Designing a minibinder for a Stenotrophomonas LysR substrate-binding domain-containing protein

The starting design is a 94-residue minibinder that lays a four-stranded sheet across a helical face of its target, a LysR substrate-binding domain-containing protein from Stenotrophomonas. All structures, and all verdicts on whether a mutation helps, harms or maintains binding, are computed rather than measured.

Target sequence: MQRDELAILHLLPEELGGTCAAENRVFVPPWVAAQKRSIDLLTVLPMMRAGKLNRYSAVPVFRGSSFVPAEIAIHAQDPAGFATTIDIW

Starting binder sequence: DLEEVELTEEEQEEAYEIFREAVEAGLIEGVSLEELESWEFIGAMVYRDGDNYILSAAFYDPEDDVYIVFSVAIDNETGKILFNNKHVIVEEPN

Backbone model:
């Protein structure tokens, strides 16, 4: 694993109202950032614009003393619902 | 750092064809060509990560009522697929 290649990922994307506040940012490998970004923009955002989803959460799970989350659990719902978990390490 | 590359609709269709060809060649884990062709293509995004590209392709499977997002890391110089990830987004009860 390339320890020096981390990207900053916004848990709540700006397109859904996310800010640059520290609690909305995590450090992840770049491909994780790409996967999360793609899920948000290609699936979640269009469904929200269509009125199929009204609630969104992305919750990082940390293990040990690492500042890189081990997982990101993504949930979106109301009235539809879907979930996925990105396993990082 | 990761750079998001804006794609036109034509470029998204080209990204789909690249992904489909990789599936046909057996280079993408987690999907057969038959399965892929049964899904609705939603869209694609490309990211530049230094010397690599990451191609993401999103699909809808109407039979199982799920969304599927693949991300494929491609070495820019050789065109070799380095790895892929598949994420299935399932419906949750209200």
């Amino acid at each position: 694993m390339q320890r020096d290649e981390l990207a900053i990922l916004h848990l709540l994307p700006e397109e859904l109202g996310g800010t640059c506040a520290a609690e909305n940012r995590v450090f992840v490998p770049p491909w994780v950032a790409a996967q999360k970004r793609s899920i948000d923009l290609l699936t979640v955002l269009p469904m929200m614009r269509a009125g199929k989803l009204n609630r969104y959460s992305a919750v990082p799970v940390f293990r040990g003393s690492s500042f890189v989350p081990a997982e990101i659990a993504i949930h979106a719902q109301d009235p539809a619902g879907f979930a996925t978990t990105i396993d990082i390490w | 750092d990761l750079e998001e590359v804006e794609l036109t609709e034509e470029e998204q269709e080209e990204a789909y064809e690249i992904f489909r060809e990789a599936v046909e060649a057996g280079l993408i884990e987690g999907v057969s060509l038959e399965e892929l062709e049964s899904w609705e293509f939603i869209g694609a995004m490309v990211y530049r990560d230094g010397d690599n590209y990451i191609l993401s392709a999103a699909f809808y499977d109407p039979e199982d009522d799920v969304y599927i997002v693949f991300s494929v890391a491609i070495d820019n110089e050789t065109g070799k697929i380095l790895f892929n990830n598949k994420h299935v987004i399932v419906e949750e009860p209200n």

The binder's first three strands cover the target's helical stretch from Pro30 to Met47. Its fourth strand and the following loop run alongside target Gly81 to Ile86, joined by backbone hydrogen bonds. Below, residues belong to the binder unless identified as the target's. Each design is made from the best design so far and compared with it.

What happens with Tyr47Val and Glu92His?

The design ranks worse. On the first strand, Tyr47 hydrogen-bonds to target Ala34 and Ser38 and rests against target Arg37, whereas the shorter valine reaches only the alanine. In the end loop, His92 loses the backbone pairing with target Gly81. Two hydrogen bonds to target Gln35 also disappear, and either mutation could be responsible.

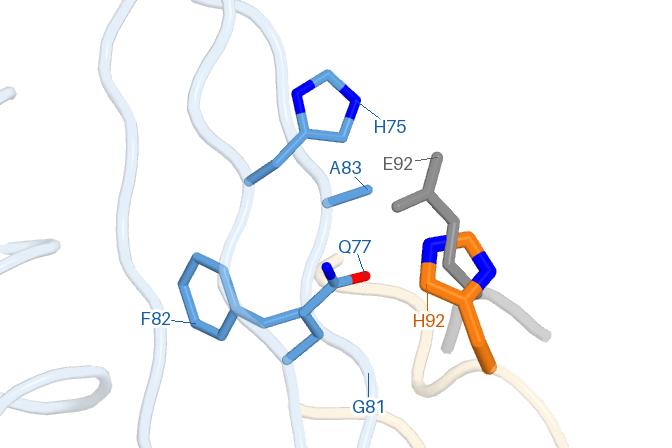
Glu92His is shown near target Gly81 and Ala83, with the old side chain gray, the new one orange and target residues blue. Each close-up shows one of several predicted models, with close polar atoms joined by dashes; the description keeps to bonds found in a majority of the models.

How do Tyr67Glu and Glu91Asp fare?

They are predicted to bind far worse, with no reliable placement on the target. Tyr67, on the third strand, lies against target Thr43 and Met47, while Glu91 only grazes target Gly81. Replacing a ring with a charge beside methionine is the likelier cause, though the pair leaves this unproven.

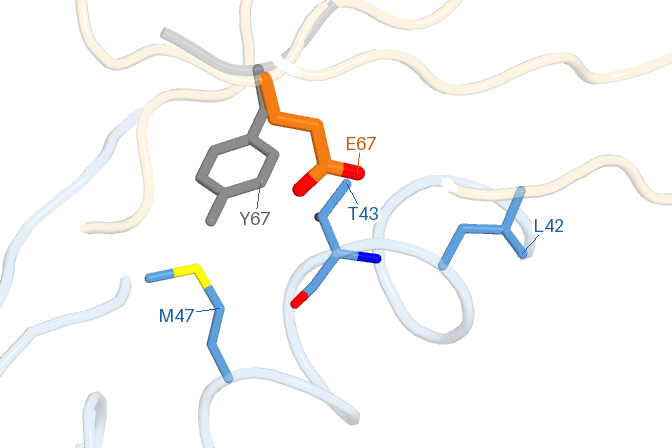
Tyr67Glu is overlaid on the earlier pose beside target Leu42, Thr43 and Met47.

What does Ala58Phe do?

It is predicted to diminish binding greatly, and no convincing complex emerges. Ala58, on the second strand, holds its methyl group against target Leu42. Sheet and helix probably sit too close here to admit a phenyl ring.

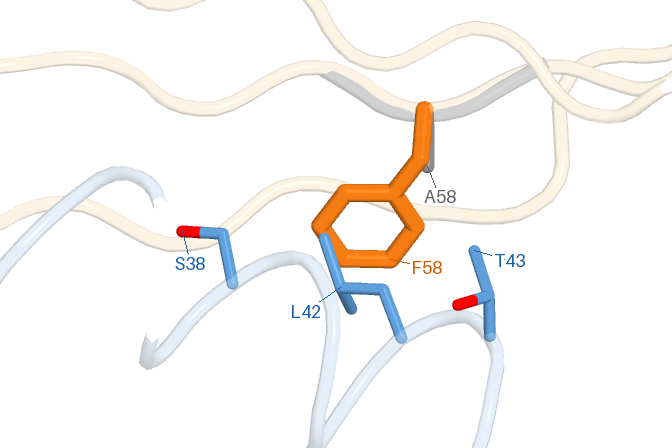
Ala58Phe is overlaid on the earlier pose near target Ser38, Leu42 and Thr43.

Where does a design with Leu2Phe and Gly43Gln rank?

It underperforms in silico. In the opening loop, Phe2 keeps leucine's contacts with target Ala33 and Ala34 and adds target Ala7 and Pro30. On the first strand, Gln43 settles against target Leu42, which glycine scarcely reaches. Asn94 loses its hydrogen bond to target Pro79, but the contacts offer no clear explanation.

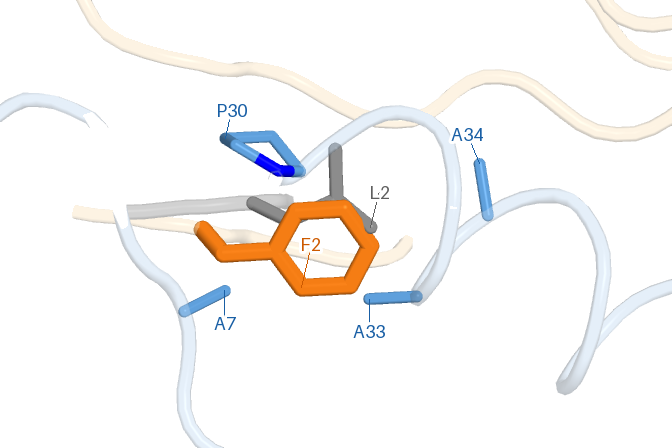
Leu2Phe appears with target Ala7, Pro30, Ala33 and Ala34.

What is the effect of Val69Leu?

It is predicted to be neutral and is not kept. This third-strand residue still meets target Ile39 and now reaches target Ser38. However, hydrogen bonds from positions 69 and 71 to target Gln35, and from Asn94 to target Pro79, are lost, perhaps offsetting the extra packing.

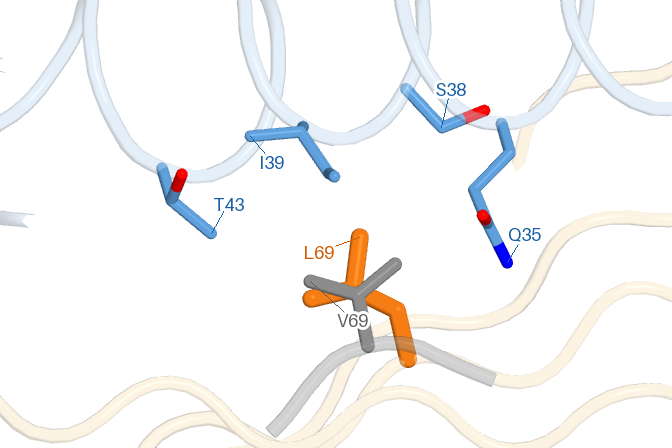
Val69Leu is shown among target Gln35, Ser38, Ile39 and Thr43.

How does Glu92Met compare?

It ranks about the same, so glutamate stays. Methionine preserves the backbone hydrogen bond with target Gly81 but gives up target Ala83, while Glu91 gains contact with target Met47. The negative charge at position 92 appears dispensable.

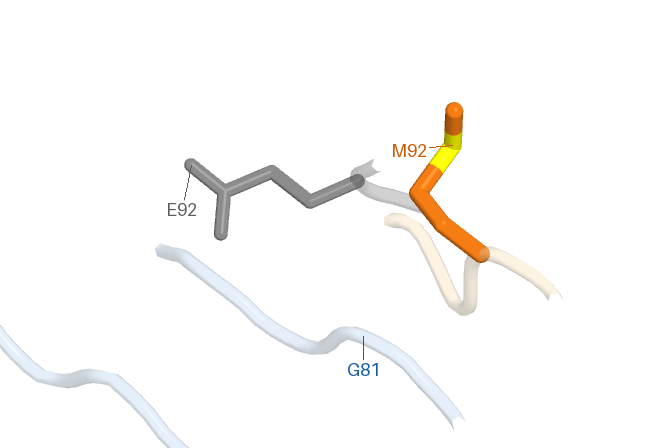
Glu92Met is shown by target Gly81, with the old binder laid onto the new pose.

What comes of Leu2His with Ala44Phe?

The design ranks far worse and has no dependable bound arrangement. Leu2 normally covers target Ala33 and Ala34, and first-strand Ala44 just brushes target Leu42. A polar histidine may suit the alanines poorly, or the bulky phenylalanine may disturb the sheet.

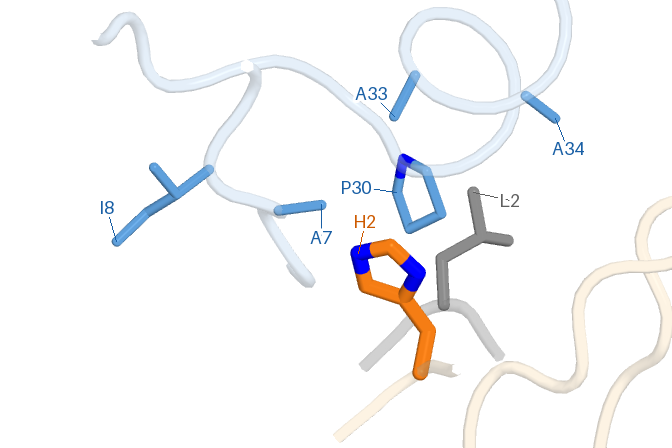
Leu2His appears near target Ala7, Pro30, Ala33 and Ala34.

How do Val88Tyr and Val90Tyr affect the prediction?

Predicted binding is essentially unchanged, and both fourth-strand valines stay. Tyr88 retains the backbone hydrogen bond to target Thr84, a bond that needs no particular side chain. Tyr90 loses the pairing with target Ala83, and the contacts do not show why this costs so little.

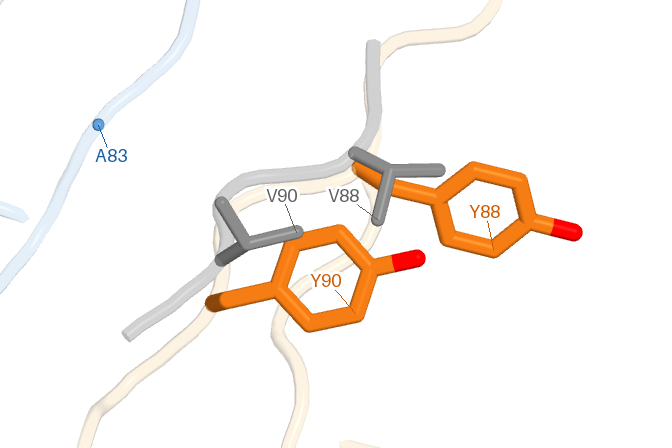
Val90Tyr and Val88Tyr are shown with target Ala83.

What happens with Leu2Ile?

It performs comparably in silico and is not adopted. Isoleucine covers target Ala33 and Ala34 as leucine does, and adds target Pro30. These equally sized nonpolar side chains seem interchangeable here.

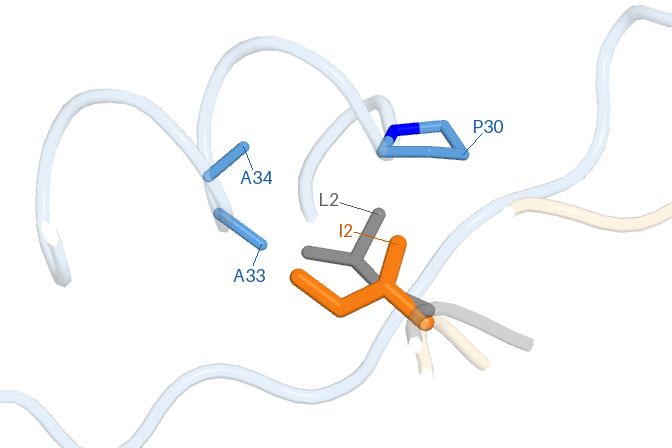
Leu2Ile sits beside target Pro30, Ala33 and Ala34.

How does Tyr47Thr fare alongside His87Thr?

The pair is predicted to be neutral, leaving the starting design in place. Thr47 forfeits tyrosine's hydrogen bonds and its reach to target Arg37; Ser56 also lets go of target Ser38, and Leu2 trades its alanine partners for target Ala7. On the fourth strand, His87 lies against target Gln35, Ile39 and Ile86, whereas Thr87 hydrogen-bonds to target Gln35 and touches target Ile39 and Thr84. A gain there may balance the losses.

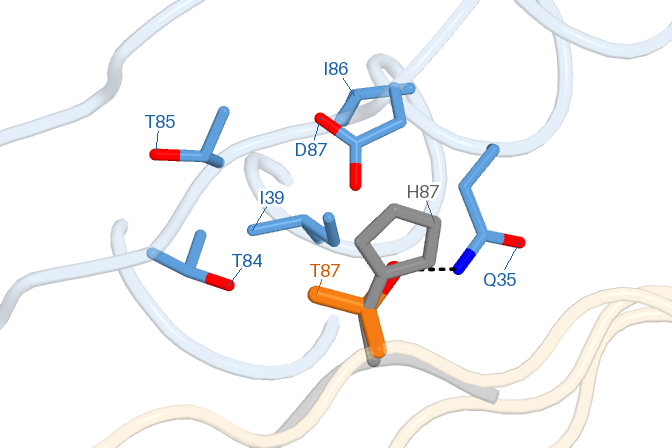
His87Thr is shown with target Gln35, Ile39, Thr84 and Ile86.

What does Phe83Lys do?

It is predicted to boost binding, and this becomes the best design so far. Both side chains, on the fourth strand, lean on target Trp31. Lysine can lay its carbon chain along a tryptophan and offer its positive charge to the ring, which may explain the gain. That reading is tentative: Asn85 gains contact with target Gln35, but two hydrogen bonds to that glutamine vanish and Ile89 leaves target Ile39.

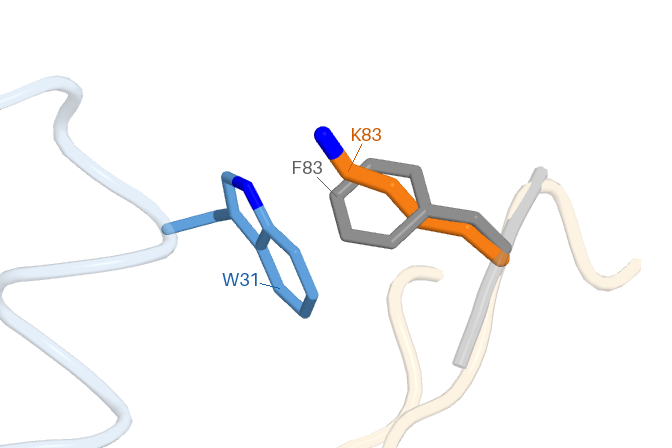
Phe83Lys appears next to target Trp31.

Where do Glu4Ile and Glu92Ser leave the design?

It is predicted to bind worse. Isoleucine cannot form the opening loop's salt bridge with target Arg37, and Ser92 loses glutamate's contacts with target Gly81 and Ala83. The binder shifts, taking Ile54 and Lys83 off target Trp31. Loosening both ends may permit this movement, although the two effects cannot be separated.

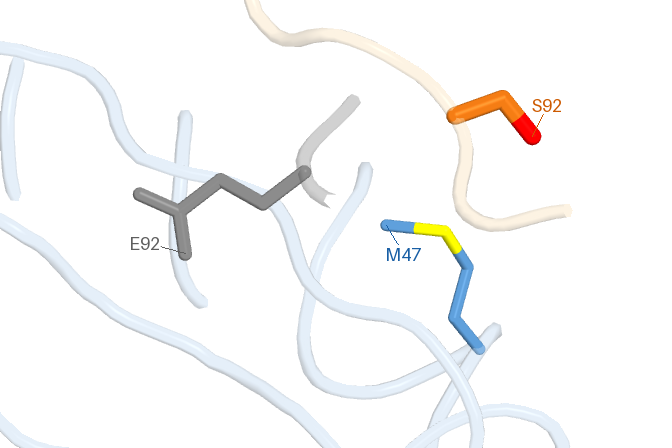
Glu92Ser is shown near target Met47, with the old binder laid onto the new pose.

What is the effect of His87Asn with Glu91Arg?

The pair outperforms the best design so far in silico, and both mutations are carried forward. In the preceding best model, His87 hydrogen-bonds only to target Gln35. Asn87, whose amide both donates and accepts hydrogen bonds, links target Gln35, Thr84 and the Thr85 backbone. Val69 and Ser71 also bond to target Gln35 again. Arg91, like glutamate, only skims the target, so asparagine is the more plausible contributor, though it is not tested alone.

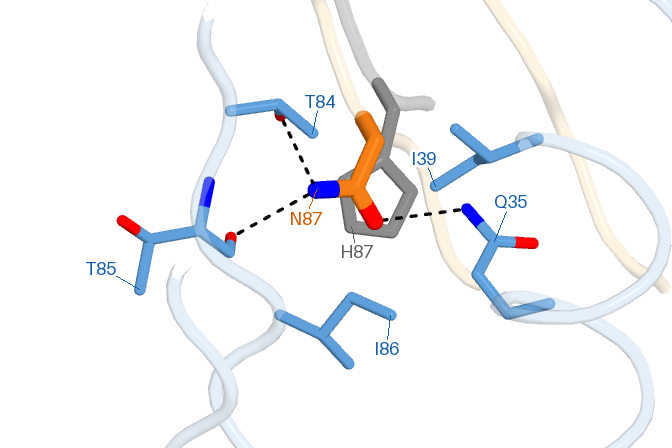
His87Asn is shown among target Gln35, Ile39, Thr84, Thr85 and Ile86.

How do Leu2Ser and Phe70Thr compare?

They are predicted to be strongly deleterious, and the binder cannot be placed with confidence. Serine removes most of the nonpolar surface that meets target Ala33 and Ala34. Phe70, on the third strand, hardly reaches target Gln35 and may instead support the binder's own fold.

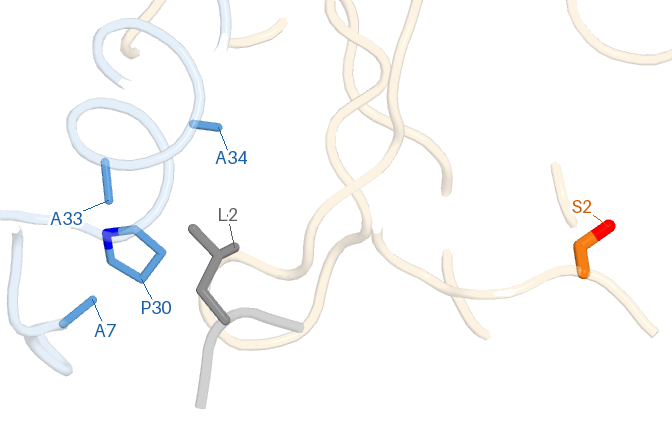
Leu2Ser is overlaid on the earlier pose by target Ala7, Pro30, Ala33 and Ala34.

What happens with Ala44Phe alone?

The design ranks worse. Alanine's faint touch on target Leu42 gives way to no consistent contact, and Tyr47 loses its hydrogen bond to target Ala34, although Ile89 gains target Ala83. The ring may distort the first strand. It could also account for part of the larger drop seen with Leu2His, though that design has a different background.

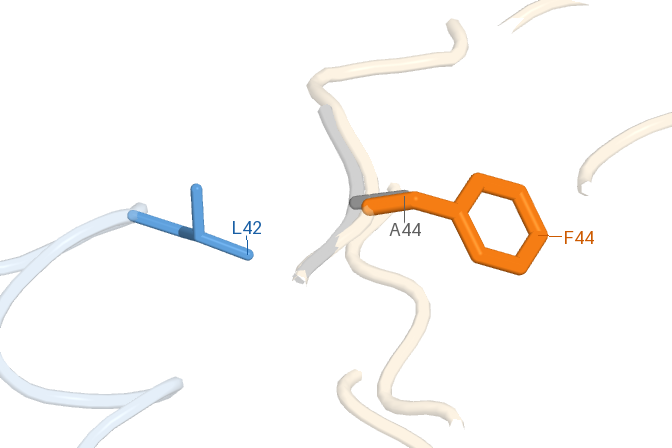
Ala44Phe appears with target Leu42.

What comes of Ser56Leu and Glu92Thr?

They underperform by a wide margin in silico, yielding no trustworthy complex. Ser56, on the second strand, hydrogen-bonds to target Ser38, and Glu92 pairs with the backbone of target Gly81. Leucine removes a hydroxyl and may crowd the helix. Threonine could contribute too, since only methionine has been tried alone at position 92.

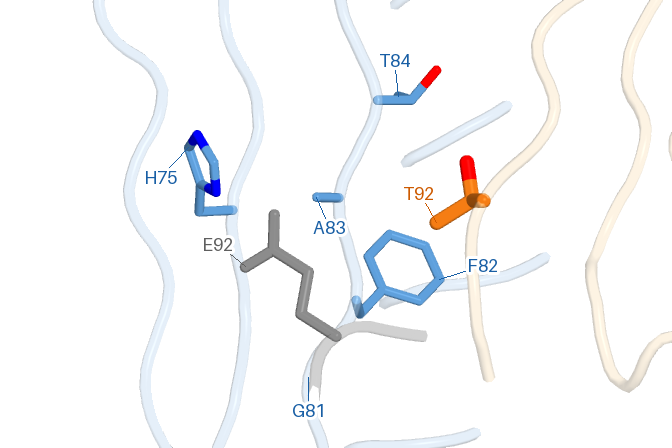
Glu92Thr is overlaid on the earlier pose near target His75, Gly81 and Ala83.

How does Val69Asn fare?

It ranks level with the best design so far and is not kept. Asparagine maintains valine's backbone bond to target Gln35 and contact with target Ile39, adding a hydrogen bond to target Thr43. Contacts elsewhere come and go. The cost of stripping water from an amide may cancel the new bond.

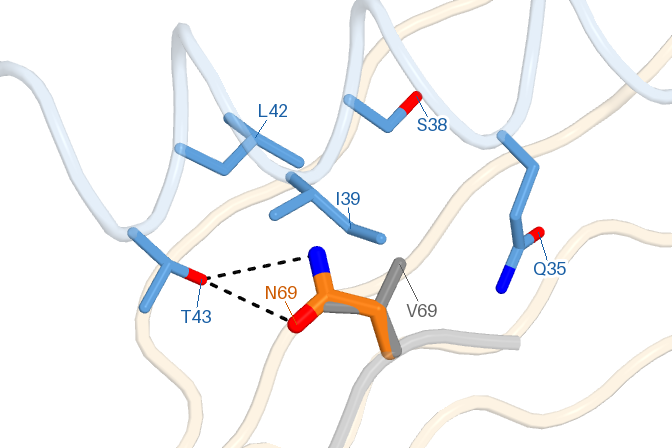
Val69Asn is shown with target Gln35, Ile39 and Thr43.

What do Tyr47Phe and Ile89Leu do?

Together they are predicted to be beneficial, and both are kept. Phe47 gives up tyrosine's hydrogen bonds yet still spans target Ala34 and Arg37, unlike valine or threonine, suggesting that the ring matters more than the hydroxyl. On the fourth strand, Leu89 keeps target Phe82 and Thr84 and restores contact with target Ile39, while Arg91 comes to rest on target Phe82. Neither mutation can be credited separately.

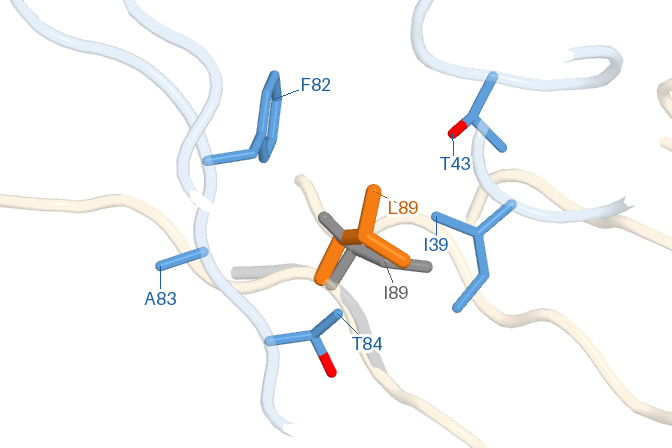
Ile89Leu appears among target Ile39, Phe82 and Thr84.

The best design overall carries Tyr47Phe, Phe83Lys, His87Asn, Ile89Leu and Glu91Arg. It is predicted to bind far better than the starting design, and its interface is modelled with confidence.

Final binder sequence: DLEEVELTEEEQEEAYEIFREAVEAGLIEGVSLEELESWEFIGAMVFRDGDNYILSAAFYDPEDDVYIVFSVAIDNETGKILKNNKNVLVREPN

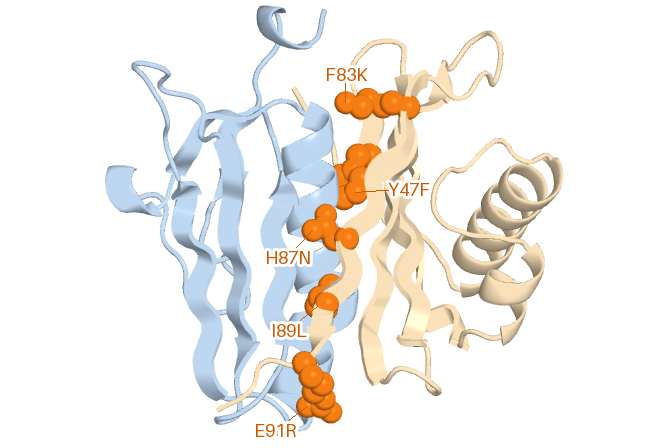
The final complex shows the target in pale blue, the binder in pale orange and the mutated side chains as orange spheres.

Against this target, the predictions favor a sheet that fits closely over the helical face. Small side chains belong at its center, with Ser56 bonding to target Ser38 and Ala58 meeting target Leu42. Larger ones surround them: Met45 on target Leu41 and Leu42, a ring at position 47 across target Ala34 and Arg37, and Tyr67 on target Thr43 and Met47. At the edge, the favored design keeps a nonpolar residue at position 2, Glu4 opposite target Arg37, and Ile54 and Lys83 against target Trp31.

Along the fourth strand, the predictions favor backbone pairing with the target, together with a compact polar residue at 87 and a leucine at 89 that both bridge the target's helix and strand. Positions 69, 88 and 90 tolerate the alternatives tried. The clearest thing to avoid is a bulky ring at 58 or 44. Paired mutations also suggest caution about enlarging Ser56, removing the rings at 67 or 70, making position 2 polar, or giving up the salt bridge at position 4.